# Fitting a minibinder to a bacterial DUF6869 domain

This site on a bacterial DUF6869 domain-containing protein mixes large aromatic side chains with acidic and basic ones. A binder has to cover the nonpolar surfaces without stranding the nearby charges and backbone groups that it shields from water.

Target sequence: MNEMDWQSLIDAWIAGTDAGPNSLEYEKNWWAIKKVMDWTFQNNHDLLWQFILRTYQRELTDRTLDVLAAGPLEDLISKYGSIYIDRIEILAKKDECFNYLLGGVWQNTASDDIWVRVLQLRREVW

Starting 65-residue minibinder: MPTTKELSQLARILAGYAFFLEYKEKTGKDATEEEIEEFLNSYEGKGYHIDFKVLLAKIVRALRQ

Co-folded model of the target and the binder:
């Protein structure tokens, strides 16, 4: 995906997520929300990781930050934690915003080995 | 206090129950266990699950003080 494609996707995802599922804005932007969910279902974990990296740096409402943690980031850790945990550790140690985002992640189906490492990294559980 | 694994399972149950209530309202019939599970594995069902996780997280934080 090129930079314009990323910008369009992230703008749509944020707009739909912030508005919530009982809104016209959500319906308009469902294509983006579905696409991000589909990356988890289709094992496109590289795209999922890039989406997370780009999106957490945006200015987000509390609701949209909650969804980013509980959806995409939790999916990444639950299904692809063995691939990404080293990168997550590096980023969480140097970036307070990313560390804060981890506070909204639940274990869900993450392996105990990966989950222990997440718990050791994050400074706040919210 | 429940673990986050248990809380995620509870959120999934709530998502399924929300679907059951909506299905009943729209069709006049009870969704089967199979229909509920099919919904929960769909894109829309994943969205419900995430929303209930967000709701439960807010409740748990409020109870912790």
């Amino acid at each position: 995906m090129n930079e314009m494609d990323w910008q369009s996707l992230i703008d749509a995802w944020i707009a739909g997520t912030d508005a919530g599922p009982n809104s016209l804005e959500y319906e308009k932007n469902w294509w983006a929300i579905k696409k991000v969910m589909d990356w988890t279902f289709q094992n496109n974990h590289d795209l999922l990781w890039q989406f997370i990296l780009r999106t957490y740096q945006r200015e987000l409402t509390d609701r949209t930050l909650d969804v980013l943690a509980a959806g995409p980031l939790e999916d990444l850790i639950s299904k692809y934690g063995s691939i990404y945990i080293d990168r997550i550790e590096i980023l969480a140690k140097k970036d307070e915003c990313f560390n804060y985002l981890l506070g909204g992640v639940w274990q869900n189906t993450a392996s105990d080995d990966i989950w222990v490492r997440v718990l050791q990294l994050r400074r706040e559980v919210w | 206090m429940p673990t986050t694994k248990e809380l995620s399972q509870l959120a999934r149950i709530l998502a399924g129950y929300a679907f059951f209530l909506e299905y009943k309202e729209k069709t006049g019939k009870d969704a089967t266990e199979e229909e509920i599970e099919e919904f929960l594995n769909s894109y829309e069902g994943k969205g419900y699950h995430i929303d209930f996780k967000v709701l439960l997280a807010k409740i748990v934080r409020a109870l912790r003080q």

Nothing was measured in the lab; every structure and outcome here was computed.

The binder's first helix met the target's loop at Trp106, Gln107 and Asn108, while its third lay across the target's helices and reached Trp126. Each round changed the template, meaning the best design so far.

## The Trp106 loop and the helical face

Round 1 modeled T4Q, and the complex was destabilized. Like Thr4, the binder's Gln4 packed on target Trp106 and hydrogen-bonded to the Gln107 backbone. However, binder Lys5 lost target Gln107 and binder Ser8 lost target Asn108. The longer side chain may have shifted the helix, at a cost that new contacts elsewhere did not repay.

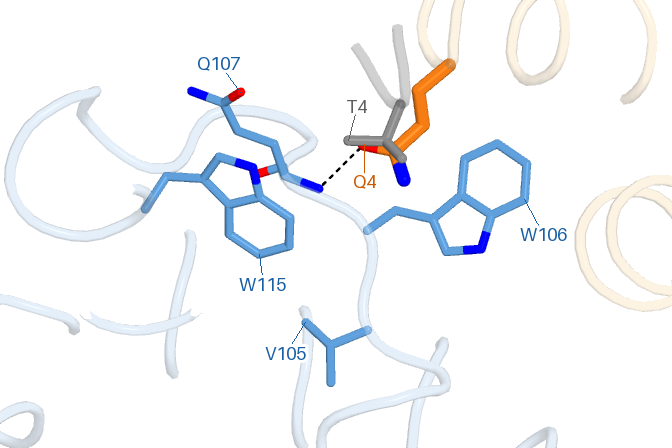
T4Q near target Trp106 and Gln107, with the old side chain gray, the new one orange and target residues blue. In every panel, a dashed line is a polar contact in that particular model; the description keeps to bonds found in a majority of the models.

In round 2, with Y43H installed, the design was predicted to be a superior binder and became the template. His43 kept all of Tyr43's contacts, packing on target Trp30, Lys34, Met37, Asp38 and Phe41 and hydrogen-bonding to Asp38. A smaller polar ring may suit this mixed surface, but the unchanged contacts did not explain the gain.

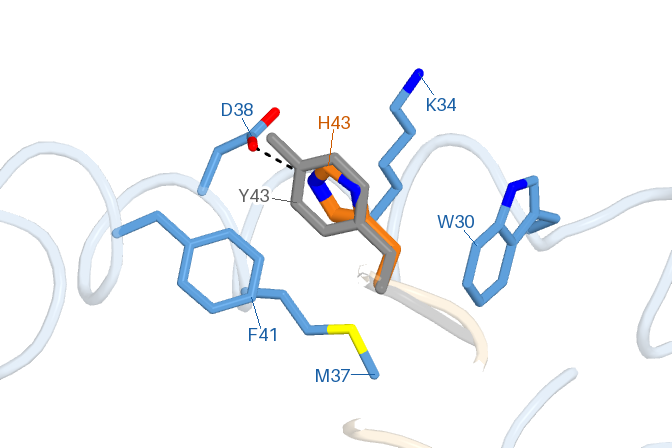
Y43H with target Trp30, Lys34, Met37, Asp38 and Phe41.

## The third helix and its charged partners

Round 3's R61I and R64F variant, set against the template, was predicted to bind far more weakly. Binder Arg61 had formed a salt bridge with target Asp66 and packed on Trp126, while binder Arg64 had hydrogen-bonded to the target's Val125 backbone. Hydrophobic side chains cannot supply those polar bonds, a plausible cause, though the variant could not be placed reliably and neither change was isolated.

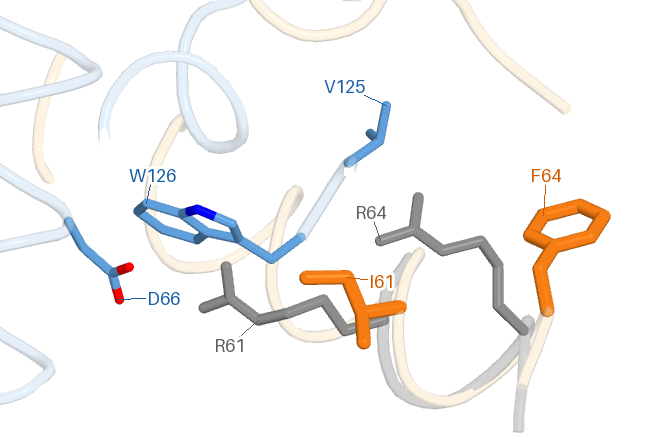
R61I and R64F overlaid on the template's pose, near target Asp66, Val125 and Trp126.

When D51E was modeled in round 4, the complex was stabilized, and the change was carried forward. Binder Glu51 preserved Asp51's salt bridge with target Arg63 and added packing on target Pro21. The extra methylene probably let one side chain serve both a charged and a nonpolar partner.

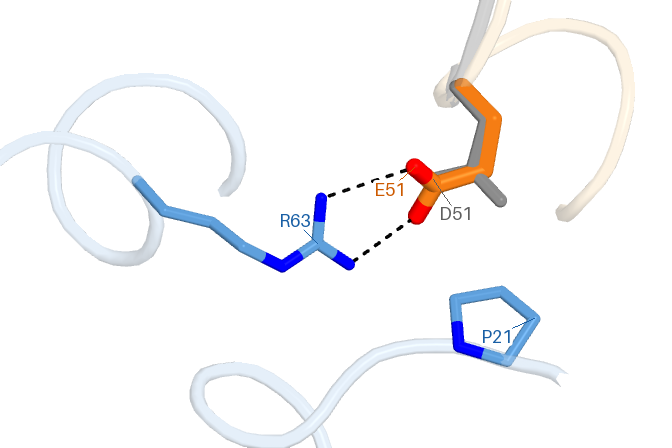
D51E with target Pro21 and Arg63.

With K53Q and R64Y installed in round 5, the design was predicted to be a roughly equivalent binder, and the template stayed. Binder Gln53 still packed on target Ala70 and Trp106, but lost Lys53's bond to the Ala70 backbone and reduced its Glu74 salt bridge to a hydrogen bond. Binder Tyr64 made no lasting contact, and Arg61 lost its bridge to target Asp66. Either these bonds mattered little here or the two changes offset each other.

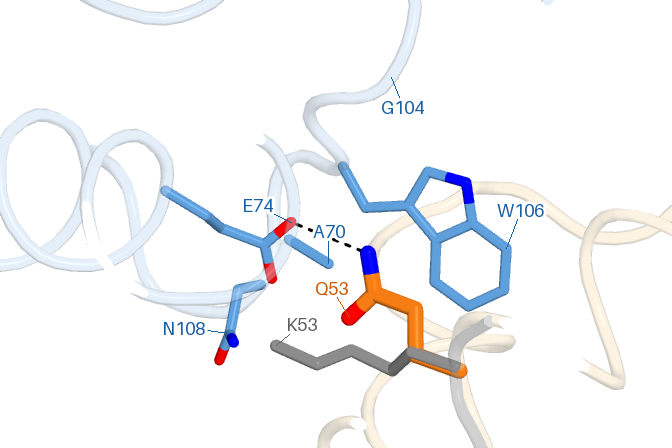
K53Q near target Ala70, Glu74 and Trp106.

## The loops flanking the helical face

Round 6 returned to T4Q, and against the updated template this variant was a far weaker predicted binder. Gln4 again kept threonine's contacts, while binder Lys5 and Ser8 again lost target Gln107 and Asn108. The repetition suggested that length at position 4 disturbs its neighbors.

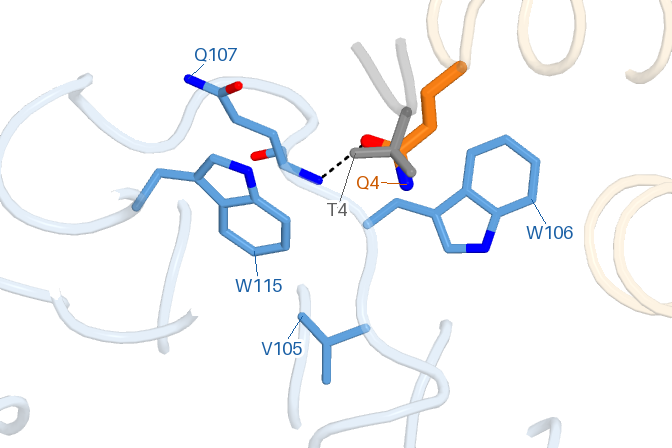
T4Q beside target Val105, Trp106, Gln107 and Trp115.

When R64H was modeled in round 7, the complex was greatly destabilized. The shorter His64 lost arginine's hydrogen bond to the target's Val125 backbone and found no steady partner. Since round 5 had lost the same bond without a net penalty, that loss was an uncertain explanation.

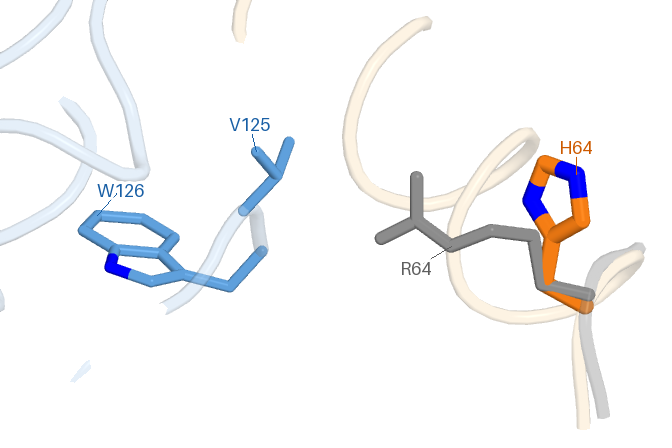
R64H near target Val125 and Trp126.

With K5S installed in round 8, the design was expected to be an inferior binder. Binder Lys5 had packed on target Gln107, whereas Ser5 hydrogen-bonded to the Asn108 backbone. The new bond apparently did not make up for the packing of lysine's long chain.

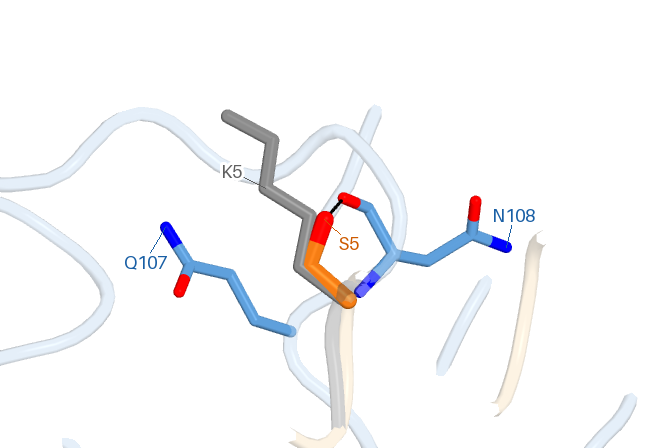
K5S with target Gln107 and Asn108.

Round 9's T4Y variant, set against the template, was a far weaker binder in the model. Tyr4 extended threonine's packing from target Trp106 to Gln107 and Asn108 and added a hydrogen bond to the Asn108 backbone. Yet binder Lys5 and Ser8 lost their loop contacts, just as with glutamine. A larger residue seemed to gain contacts at its neighbors' expense.

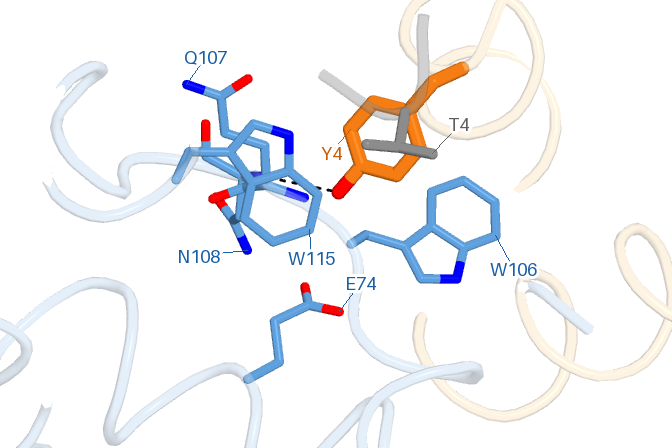
T4Y near target Trp106, Gln107 and Asn108.

## The surface around Phe41 and Ala70

When K46H and K53I were modeled together in round 10, the complex was stabilized, and both entered the template. Binder His46 kept lysine's packing on target Met37 and Phe41, with a hydrogen bond to Asp75 in place of the salt bridge. Binder Ile53 gave up lysine's polar bonds but still packed on target Ala70 and Trp106. Binder Ile50 shifted from target Val67 to Ala70, and binder Ala57 reached Trp106. Closer nonpolar packing may have outweighed the lost salt bridges, though neither change could be credited alone.

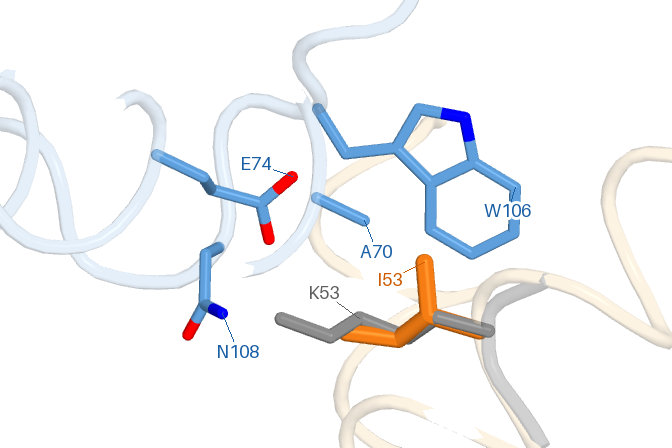
K53I near target Ala70, Glu74 and Trp106.

With S42K installed in round 11, the design was predicted to be a far inferior binder. Ser42, in a binder loop, had only grazed target Phe41, and the variant had no dependable pose. The contacts did not explain this, though the loop may help position the third helix.

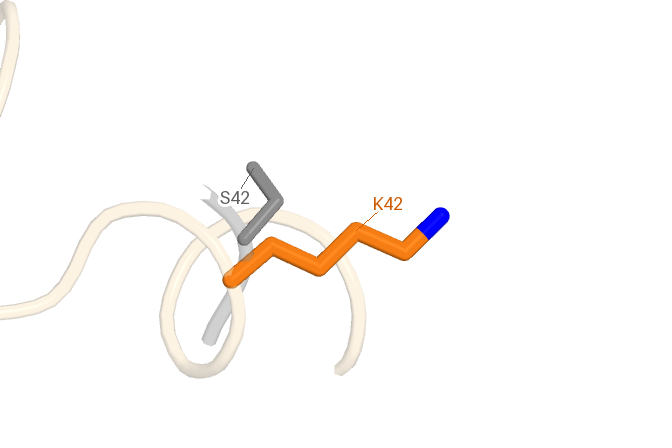
S42K overlaid on the template's pose, with no target residue close enough to be drawn.

## Around Trp106 and Asn108

Round 12's S8A and E44Y variant bound far more weakly than the template in the prediction. Binder Ser8 had packed on and hydrogen-bonded to target Asn108, whereas Ala8 merely brushed Trp106. Binder Tyr44, like Glu44, hardly reached target Trp30, and Ile50 lost target Ala70. The missing serine hydroxyl was a likely cause, but was not tested alone.

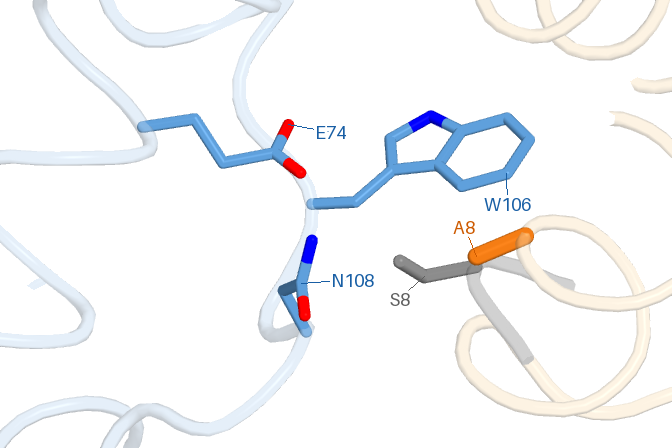
S8A near target Glu74, Trp106 and Asn108.

When K5Q and S8F were modeled in round 13, the complex was strongly destabilized. Binder Gln5 traded packing on target Gln107 for a bond to the Asn108 backbone, while binder Phe8 packed on Asn108 without serine's hydrogen bond. Binder Thr4, Ile53 and Leu56 each lost a contact too, suggesting that the pair unsettled both helices.

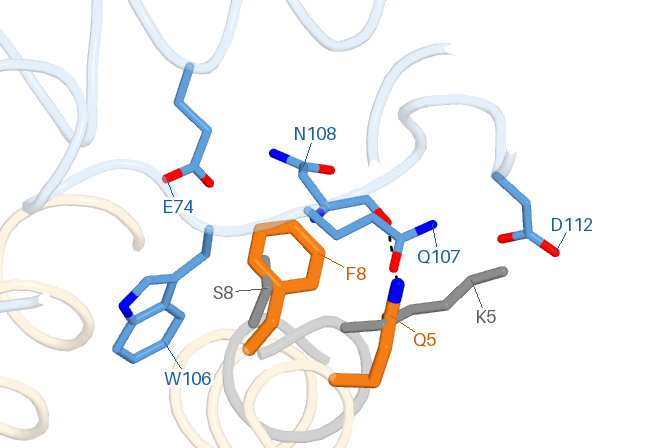
S8F and K5Q near target Trp106, Gln107 and Asn108.

With L7N and I53M installed in round 14, the design was expected to be a much poorer binder. Binder Asn7 still met target Trp106, but offered a polar amide in place of leucine's hydrocarbon. Binder Met53 kept Trp106 and exchanged target Ala70 for Glu74. Either could have weakened the nonpolar packing.

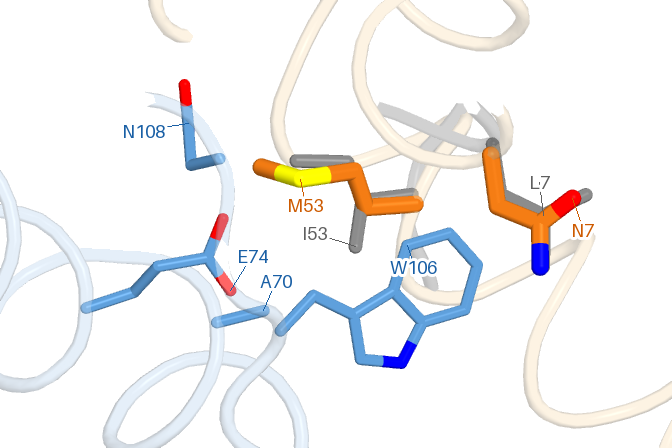
I53M and L7N near target Ala70, Glu74 and Trp106.

Round 15's L56Y variant, set against the template, was a weaker predicted binder. Tyr56 packed on target Trp106 as leucine had, but binder Ala57 lost that contact, and binder Ser8's hydrogen bond moved to the backbone of target Asn108. The ring may have crowded the area.

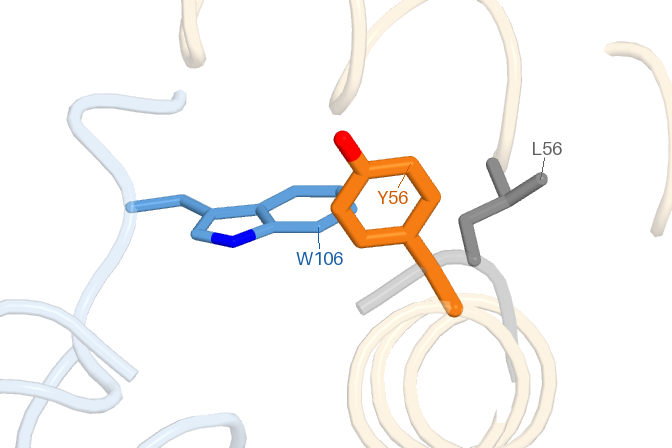
L56Y beside target Trp106.

When T4G was modeled in round 16, the complex was greatly destabilized. Gly4 lost threonine's packing on target Trp106 and its bond to the Gln107 backbone, only skimming the loop. Together with glutamine and tyrosine, this suggested a position sensitive to size in both directions.

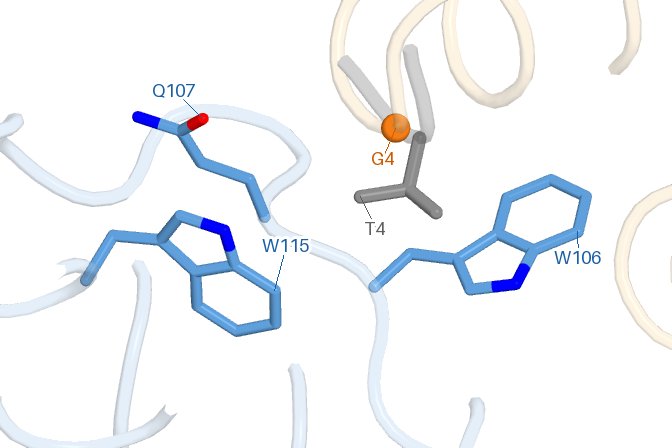
T4G near target Trp106, Gln107 and Trp115.

## The whole interface

The best design was the template from round 10, carrying Y43H, K46H, D51E and K53I. It was predicted to bind far better than the starting design, with a confidently modeled interface.

Final sequence: MPTTKELSQLARILAGYAFFLEYKEKTGKDATEEEIEEFLNSHEGHGYHIEFIVLLAKIVRALRQ

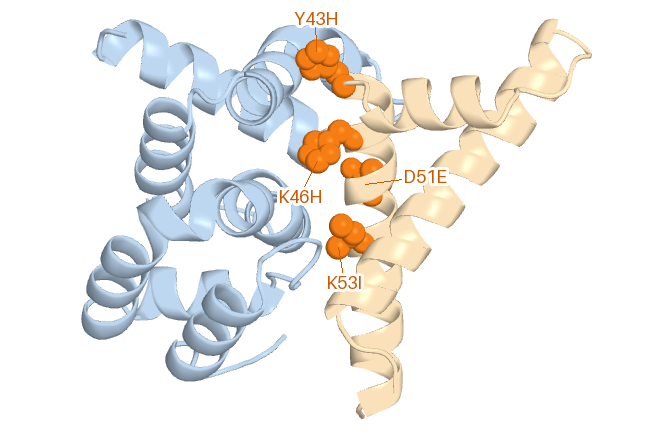
The final complex, with the target pale blue, the binder pale orange and side chains that differ from the start as orange spheres.

At the target's Trp106 loop, the predictions favored a compact hydrogen-bonding threonine at binder position 4, lysine at 5 to pack on Gln107, and serine at 8 to bond with Asn108. Around Trp106 itself they favored the binder's aliphatic Leu7, Ile53, Leu56 and Ala57. The evidence for positions 7, 8 and 53 came only from paired changes.

Along the target's helices, the models favored polar rings that both pack and hydrogen-bond: binder His43 at Asp38 and, as half of a pair, His46 at Asp75. Binder Glu51 supplied the charge and reach for target Arg63 and Pro21, and binder Arg61 spanned target Asp66 and Trp126. Binder Ile50 and Val54, never varied, provided the nonpolar packing between them.

The predictions argued against enlarging or removing the side chain at binder position 4, and against serine at 5, lysine at 42, tyrosine at 56, histidine at 64, or hydrophobic residues at both 61 and 64. Above all, they favored side chains that fit without displacing their neighbors from the target's Trp106 loop.